# Binding a charged and hydrophobic surface on GNIT_0738

The site on UPF0102 protein GNIT_0738, from Alteromonadaceae, poses a mixed chemical problem. Lysine and arginine side chains, which are comfortable in water, lie alongside exposed tyrosine, leucine and proline. A binder has to cover the nonpolar surface while compensating any polar groups that lose their water.

Target sequence: MASLIGHDAEQTAKRYLLEHSLQFLEQNYKAKVGEIDLIMLDEHQLVFVEVKFRSTNSHGCAAEQFTSKKRKKLERTINYYLLQKKLNPHHTNLRIDVVAIDGEQVNWIKNV

Starting design, a helical minibinder of 64 residues: MERLAREIPARFMRNNPGASNATFLRFMKRLEDMVEEAGIEDEEEDDMAYAVLDRIMELWIRAA

A model of the two together, with the target as the first chain:
Amino acid sequence: MASLIGHDAEQTAKRYLLEHSLQFLEQNYKAKVGEIDLIMLDEHQLVFVEVKFRSTNSHGCAAEQFTSKKRKKLERTINYYLLQKKLNPHHTNLRIDVVAIDGEQVNWIKNV
Amino acid sequence: MERLAREIPARFMRNNPGASNATFLRFMKRLEDMVEEAGIEDEEEDDMAYAVLDRIMELWIRAA
Repeated sequence: MASLIGHDAEQTAKRYLLEHSLQFLEQNYKAKVGEIDLIMLDEHQLVFVEVKFRSTNSHGCAAEQFTSKKRKKLERTINYYLLQKKLNPHHTNLRIDVVAIDGEQVNWIKNV
Repeated sequence: MERLAREIPARFMRNNPGASNATFLRFMKRLEDMVEEAGIEDEEEDDMAYAVLDRIMELWIRAA
């Protein structure tokens, strides 16, 4: 069950990226292996976005939340998505971005 | 691990000639369910099980 706070953060991230000229394709894609918060298009590049909500008291914890294990889970989910769309992951121009939301501040970290 | 990762896709293809990505993904979901249901408590063994699944996916992607 997605939290209402997480949903608000995802909508904030979506609005921010749209304002910066990315196109929206899909959100909350779910597979057994995991989920993808936002799927955007930057010209010809697919952008898979992980949205993080930061508390002011969680400075170090936010950095640790995108661990190698979490990245592998996201990569598995991306493979499922691409194969379902009949795309080859090795021949698809893509990147992973993080959007960290700290109150009203948005930190867009490209190509993590 | 390489032998298992190579044999599973080969057996799948023999049993499902001309399989689509959708059919393969359903097969992968069942393998993932089996790993989850096994309830592997040792972190190293759990990581190895998922590494095998990752390798199977990679071999499928290369063959497609």

All structures and outcomes here are computed predictions, not experimental measurements. Each mutant carries a substitution in the binder and is built on the best design so far.

## Helix 2 beside target Y80

K29D reverses the charge of a helix 2 lysine that rests against target Y80. Set against the starting design, the mutant is predicted to bind far better. D29 hydrogen-bonds to Y80 and contacts target K32, while binder E32 loses its hold on Y80. A short carboxylate probably suits a spot between a hydroxyl donor and a positive charge. K29D is carried forward.

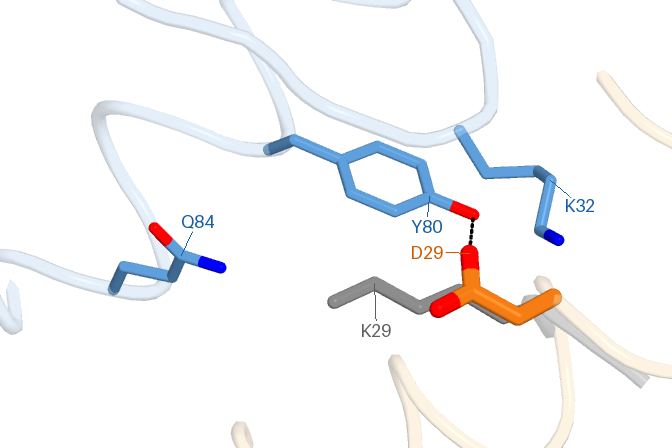
K29D is shown with target K32, Y80 and Q84, with the old side chain gray, the new one orange and target residues blue. Each close-up shows one of several predicted models, with close polar atoms joined by dashes; a bond that most other predictions lack is treated as absent in the text.

## Around target L83 and the following loop

I61L moves the branch point of a helix 3 side chain that lies against target P89 and H90. In the prediction, this mutant seems to bind less strongly than the best design so far. L61 keeps P89, touches target L83 and makes a backbone hydrogen bond with target N88, but leaves H90. Since these side chains are isomers, shape is the likely cause.

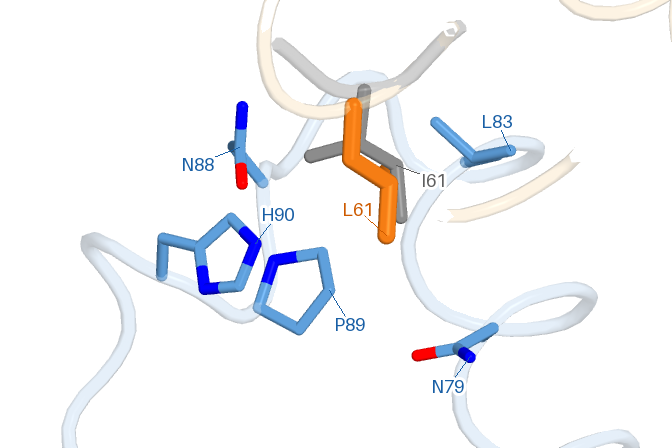
I61L is shown with target L83, N88, P89 and H90.

N21R replaces a helix 2 asparagine that touches target L83 and hydrogen-bonds to its backbone. Once it is made, the binder is expected to grip far more loosely. The model cannot place R21 reliably, so no new contacts explain the loss. Arginine may be too long to reproduce that close backbone bond.

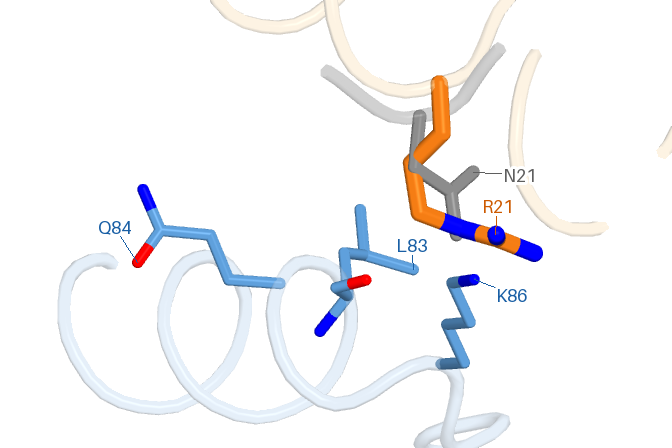
N21R is shown near target L83, Q84 and K86.

I61S puts a small hydroxyl side chain where isoleucine meets target P89 and H90. The mutant shows much poorer predicted binding. Its modelled placement is too uncertain to interpret, though serine presumably offers too little hydrocarbon to cover this loop.

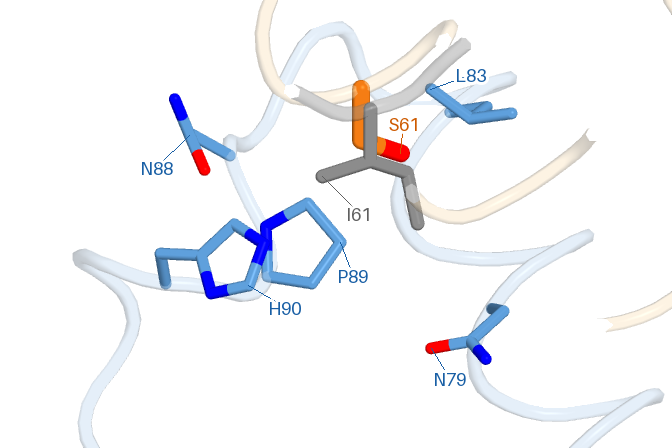
I61S is shown beside target N88, P89 and H90.

## Helix 3 from target R76 to H90

D54Q neutralizes and lengthens an aspartate that lies against target R76 and forms a salt bridge with it. Compared with the best design so far, its computed binding is far inferior. Q54 only grazes target R76 and N79. Binder E32 shifts from target K32 to pair with R76, and binder E58 loses its hydrogen bond to target H90. The replacement ion pair apparently cannot make up for the original.

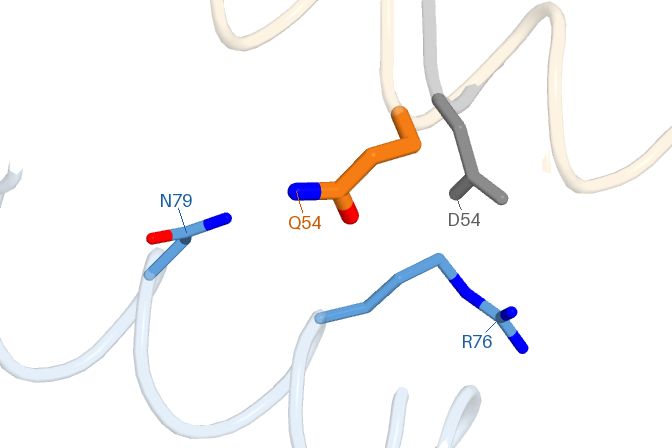
D54Q is shown with target R76 and N79.

M57Q introduces an amide where methionine spans target N79, Y80 and L83. As modelled, the mutant seems to bind far less strongly. Q57 touches only N79, forming a hydrogen bond, although binder W60 and I61 now reach L83. One polar bond is probably a poor exchange for a flexible, nonpolar cover over Y80 and L83.

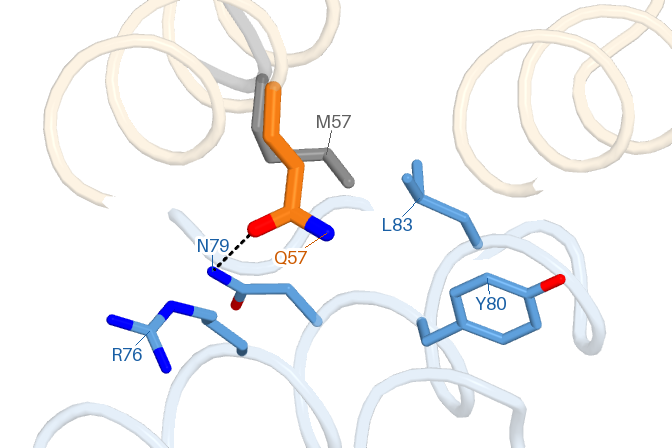
M57Q is shown with target N79, Y80 and L83.

I61Q offers a longer polar side chain in place of the isoleucine on target P89 and H90. With this substitution, the binder is predicted to hold the target much more loosely. No dependable arrangement emerges for Q61. Taken with serine, this suggests that restoring bulk is not enough without suitable shape and nonpolar character.

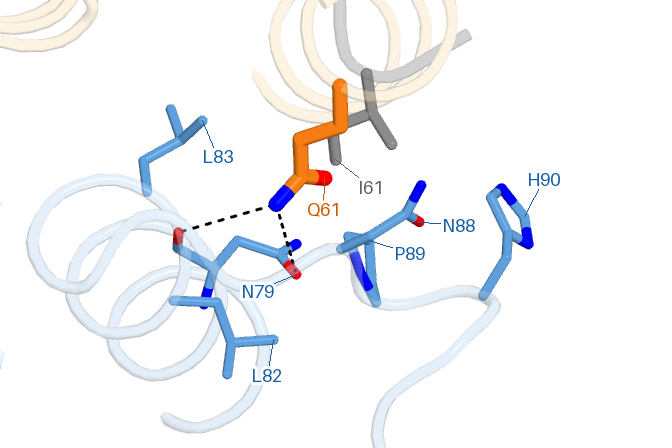
I61Q is shown among target N79, L83, P89 and H90.

## Helix 2 facing target K32

D29W puts a large indole in place of the aspartate that contacts target K32 and hydrogen-bonds to target Y80. The mutant shows far poorer computed binding. W29 leans on both residues, but the hydrogen bond to Y80 passes back to binder E32. Covering these side chains appears to be worth less than matching their polarity from position 29.

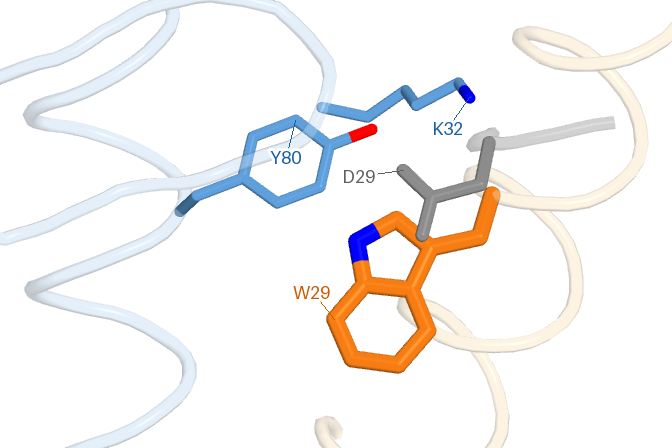
D29W is shown with target K32 and Y80.

E32V replaces a glutamate, which now rests against target K32, with a small branched hydrocarbon. Set against the best design so far, its predicted binding is superior. V32 touches the same lysine, so the contacts do not explain the gain. One possibility is that removing a charge eases repulsion near binder D29 and D33. E32V is carried forward with K29D.

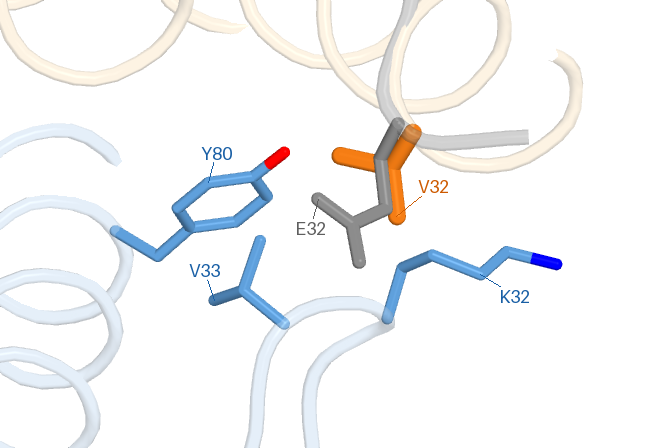
E32V is shown with target K32, V33 and Y80.

## Contacts surrounding target Y80, L83 and H90

N21E places an acid where asparagine hydrogen-bonds to the backbone of target L83. The prediction suggests that it binds less strongly than the K29D/E32V design. E21 still touches L83 and gains a salt bridge to target K86, but the backbone bond is gone. An ion pair between flexible side chains may anchor the helix less well than a short amide does.

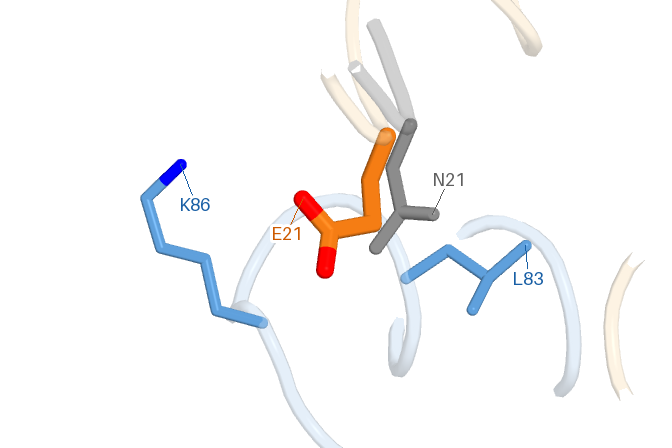
N21E is shown with target L83 and K86.

I61M removes the branch from a side chain that, in this background, touches target N79, P89 and H90. Once it is made, the expected grip is looser. M61 reaches target N79, L82, L83 and P89 but leaves H90, and binder E58 also loses its bond to that histidine. As with leucine, contact along the target helix seems not to repay the loss at H90.

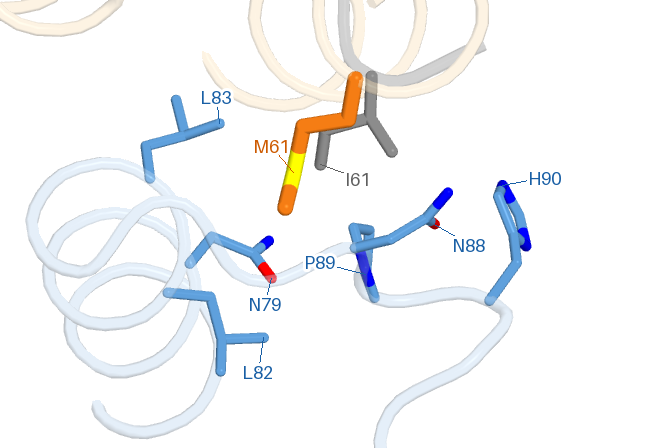
I61M is shown among target N79, L82, L83, P89 and H90.

D29Y substitutes a phenol ring for the carboxylate that sits by target K32 and bonds to target Y80. The mutant shows much poorer modelled binding. Y29 contacts both without the hydrogen bond, and binder N21 loses its bond to the target L83 backbone. Added packing by binder M28 and I61 does not compensate. This second aromatic result supports a preference for a small acid here.

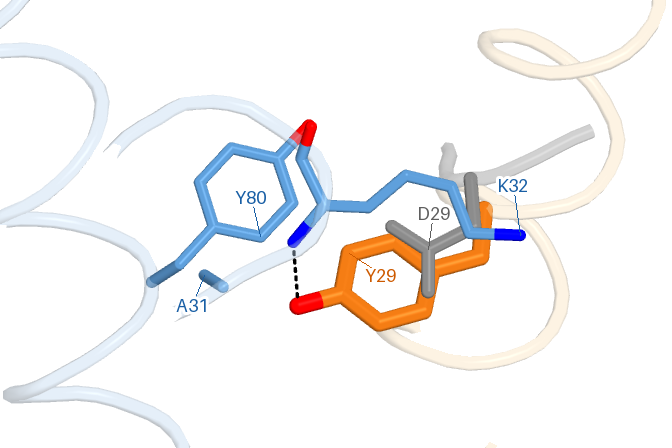
D29Y is shown with target A31, K32 and Y80.

E58Y replaces the helix 3 glutamate that hydrogen-bonds to target H90. Against the best design so far, its predicted binding is inferior. Y58 lies against the histidine without bonding to it, and binder D33 loses its packing with target K32. H90 probably favors a good hydrogen-bond acceptor at this position over an aromatic neighbor.

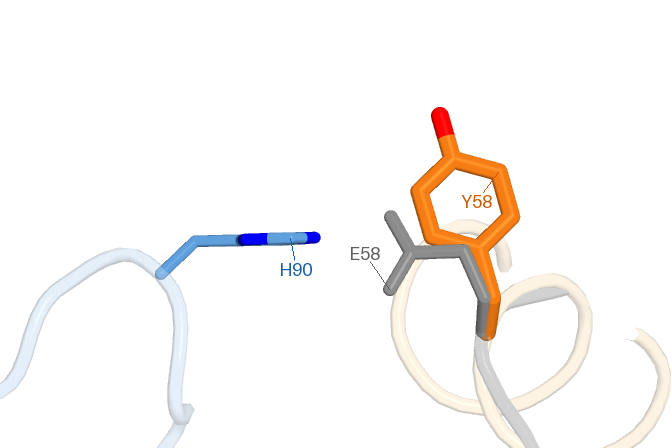
E58Y is shown with target H90.

## The basic patch around target R76

Y50E introduces an acid where a helix 3 tyrosine lies against target R76. In the model, it seems to bind about as strongly as the best design so far. E50 forms salt bridges with target K73 and R76, but binder E43 loses its bridge to target K69, and binder N21 its bond to target L83. Gains and losses may cancel, and the tyrosine stays.

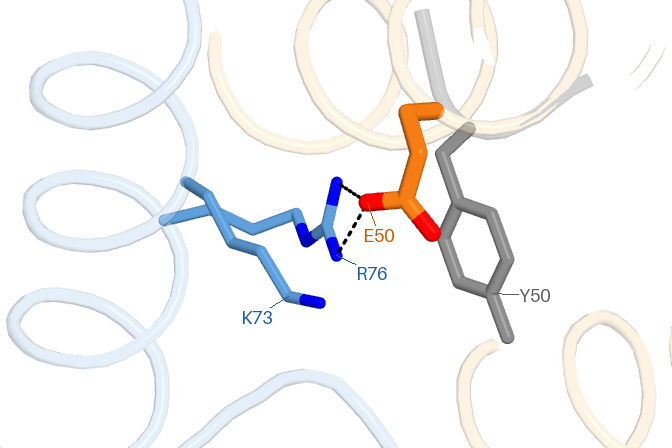
Y50E is shown with target K73 and R76, with the old binder superimposed on the new pose.

## Helix 1, away from the contact face

P9F replaces a helix 1 proline that has no lasting contact with the target. With this substitution, the binder is predicted to grip more tightly. F9 makes no stable target contact either, but binder W60 now settles against target L83. The effect is presumably indirect: proline lacks the backbone NH used in helical hydrogen bonding, so replacing it may steady the fold. P9F is carried forward.

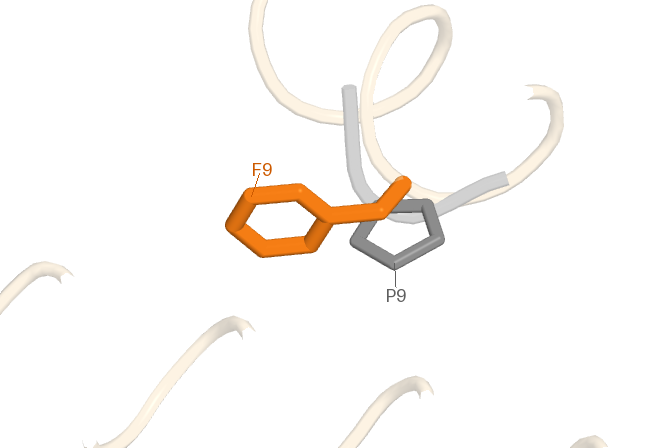
P9F is shown with no target residue close enough to draw.

## Helix 3 and the binder's tail

A64L enlarges the terminal alanine, which only brushes target N88. The mutant shows essentially unchanged predicted binding. L64 makes fuller contact with N88, but a nonpolar group on a chain end probably gains little from a polar partner. The alanine is retained.

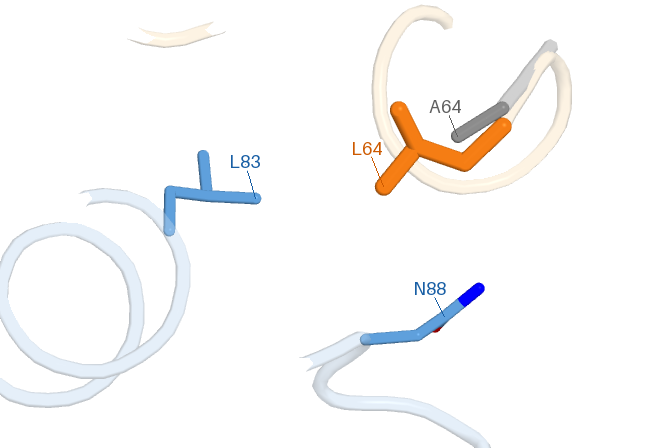
A64L is shown with target L83 and N88.

Y50R places a positive charge where tyrosine meets target R76. Set against the best design so far, its computed binding is indistinguishable. R50 scarcely reaches R76, perhaps avoiding repulsion by staying in solvent. Since either charge is tolerated, this position seems to contribute little overall, and Y50 is kept.

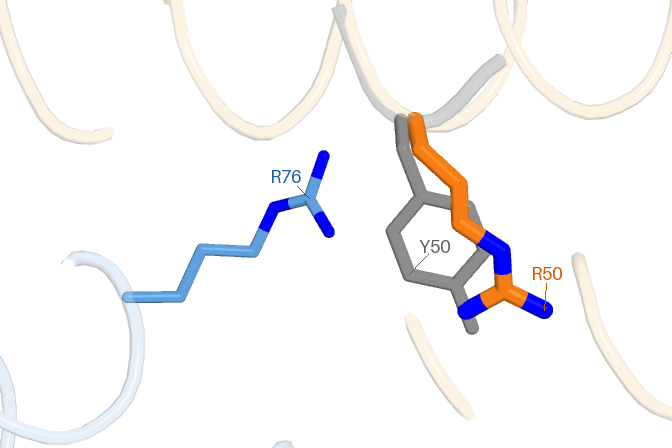
Y50R is shown with target R76.

W60Y shrinks the aromatic side chain that rests on target L83. Once it is made, the binder is expected to grip about as tightly as before. Y60 contacts the same leucine, suggesting that either ring supplies enough surface. The tryptophan remains.

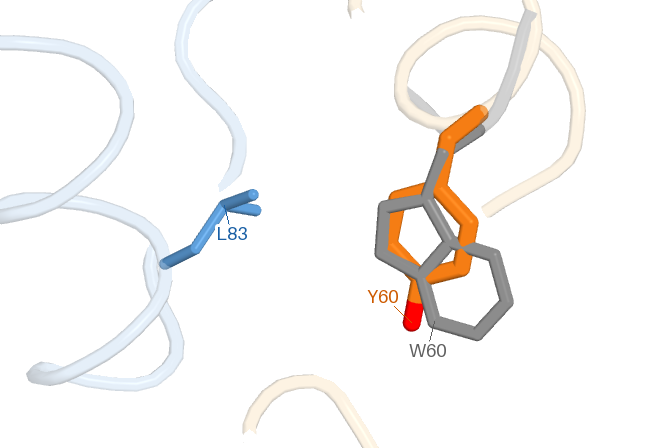
W60Y is shown with target L83.

## What this target wants from a binder

The best design overall is P9F/K29D/E32V. It is predicted to bind far better than the start, and its interface is modelled with confidence.

Final sequence: MERLAREIFARFMRNNPGASNATFLRFMDRLVDMVEEAGIEDEEEDDMAYAVLDRIMELWIRAA

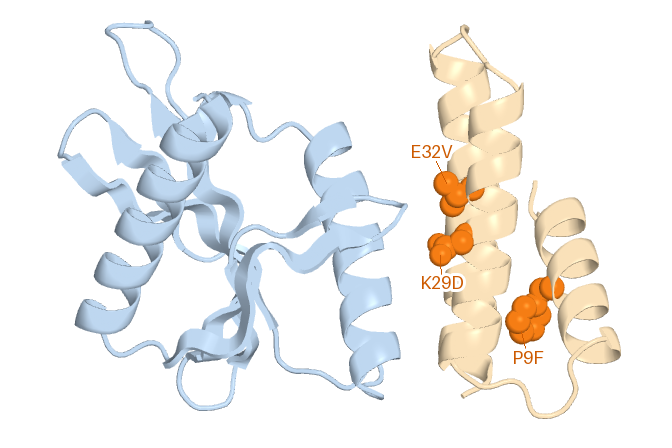
The final complex is shown with the target pale blue, the binder pale orange and the side chains that differ from the start as orange spheres.

The predictions favor well-placed polar groups around a nonpolar center. Binder position 29 wants aspartate for target Y80 and K32, and position 54 an acid for target R76. Asparagine at 21 suits the target L83 backbone, and glutamate at 58 suits target H90. Among the binder's nonpolar residues, M57 covers target N79, Y80 and L83, while I61 fits target P89 and H90 better than any alternative tried. Binder L25 adds packing, and binder D33, E43 and D47 pair with target lysines, though none of these was varied.

The predictions also favor valine over glutamate at binder position 32 and phenylalanine over proline at 9, while positions 50, 60 and 64 tolerate the substitutions tried. They argue against aromatic rings or lysine at 29, long charged residues at 21, glutamine at 54 or 57, tyrosine at 58, and polar or differently shaped side chains at 61. On this surface, extra contacts seldom repay the predicted cost of losing a well-matched one.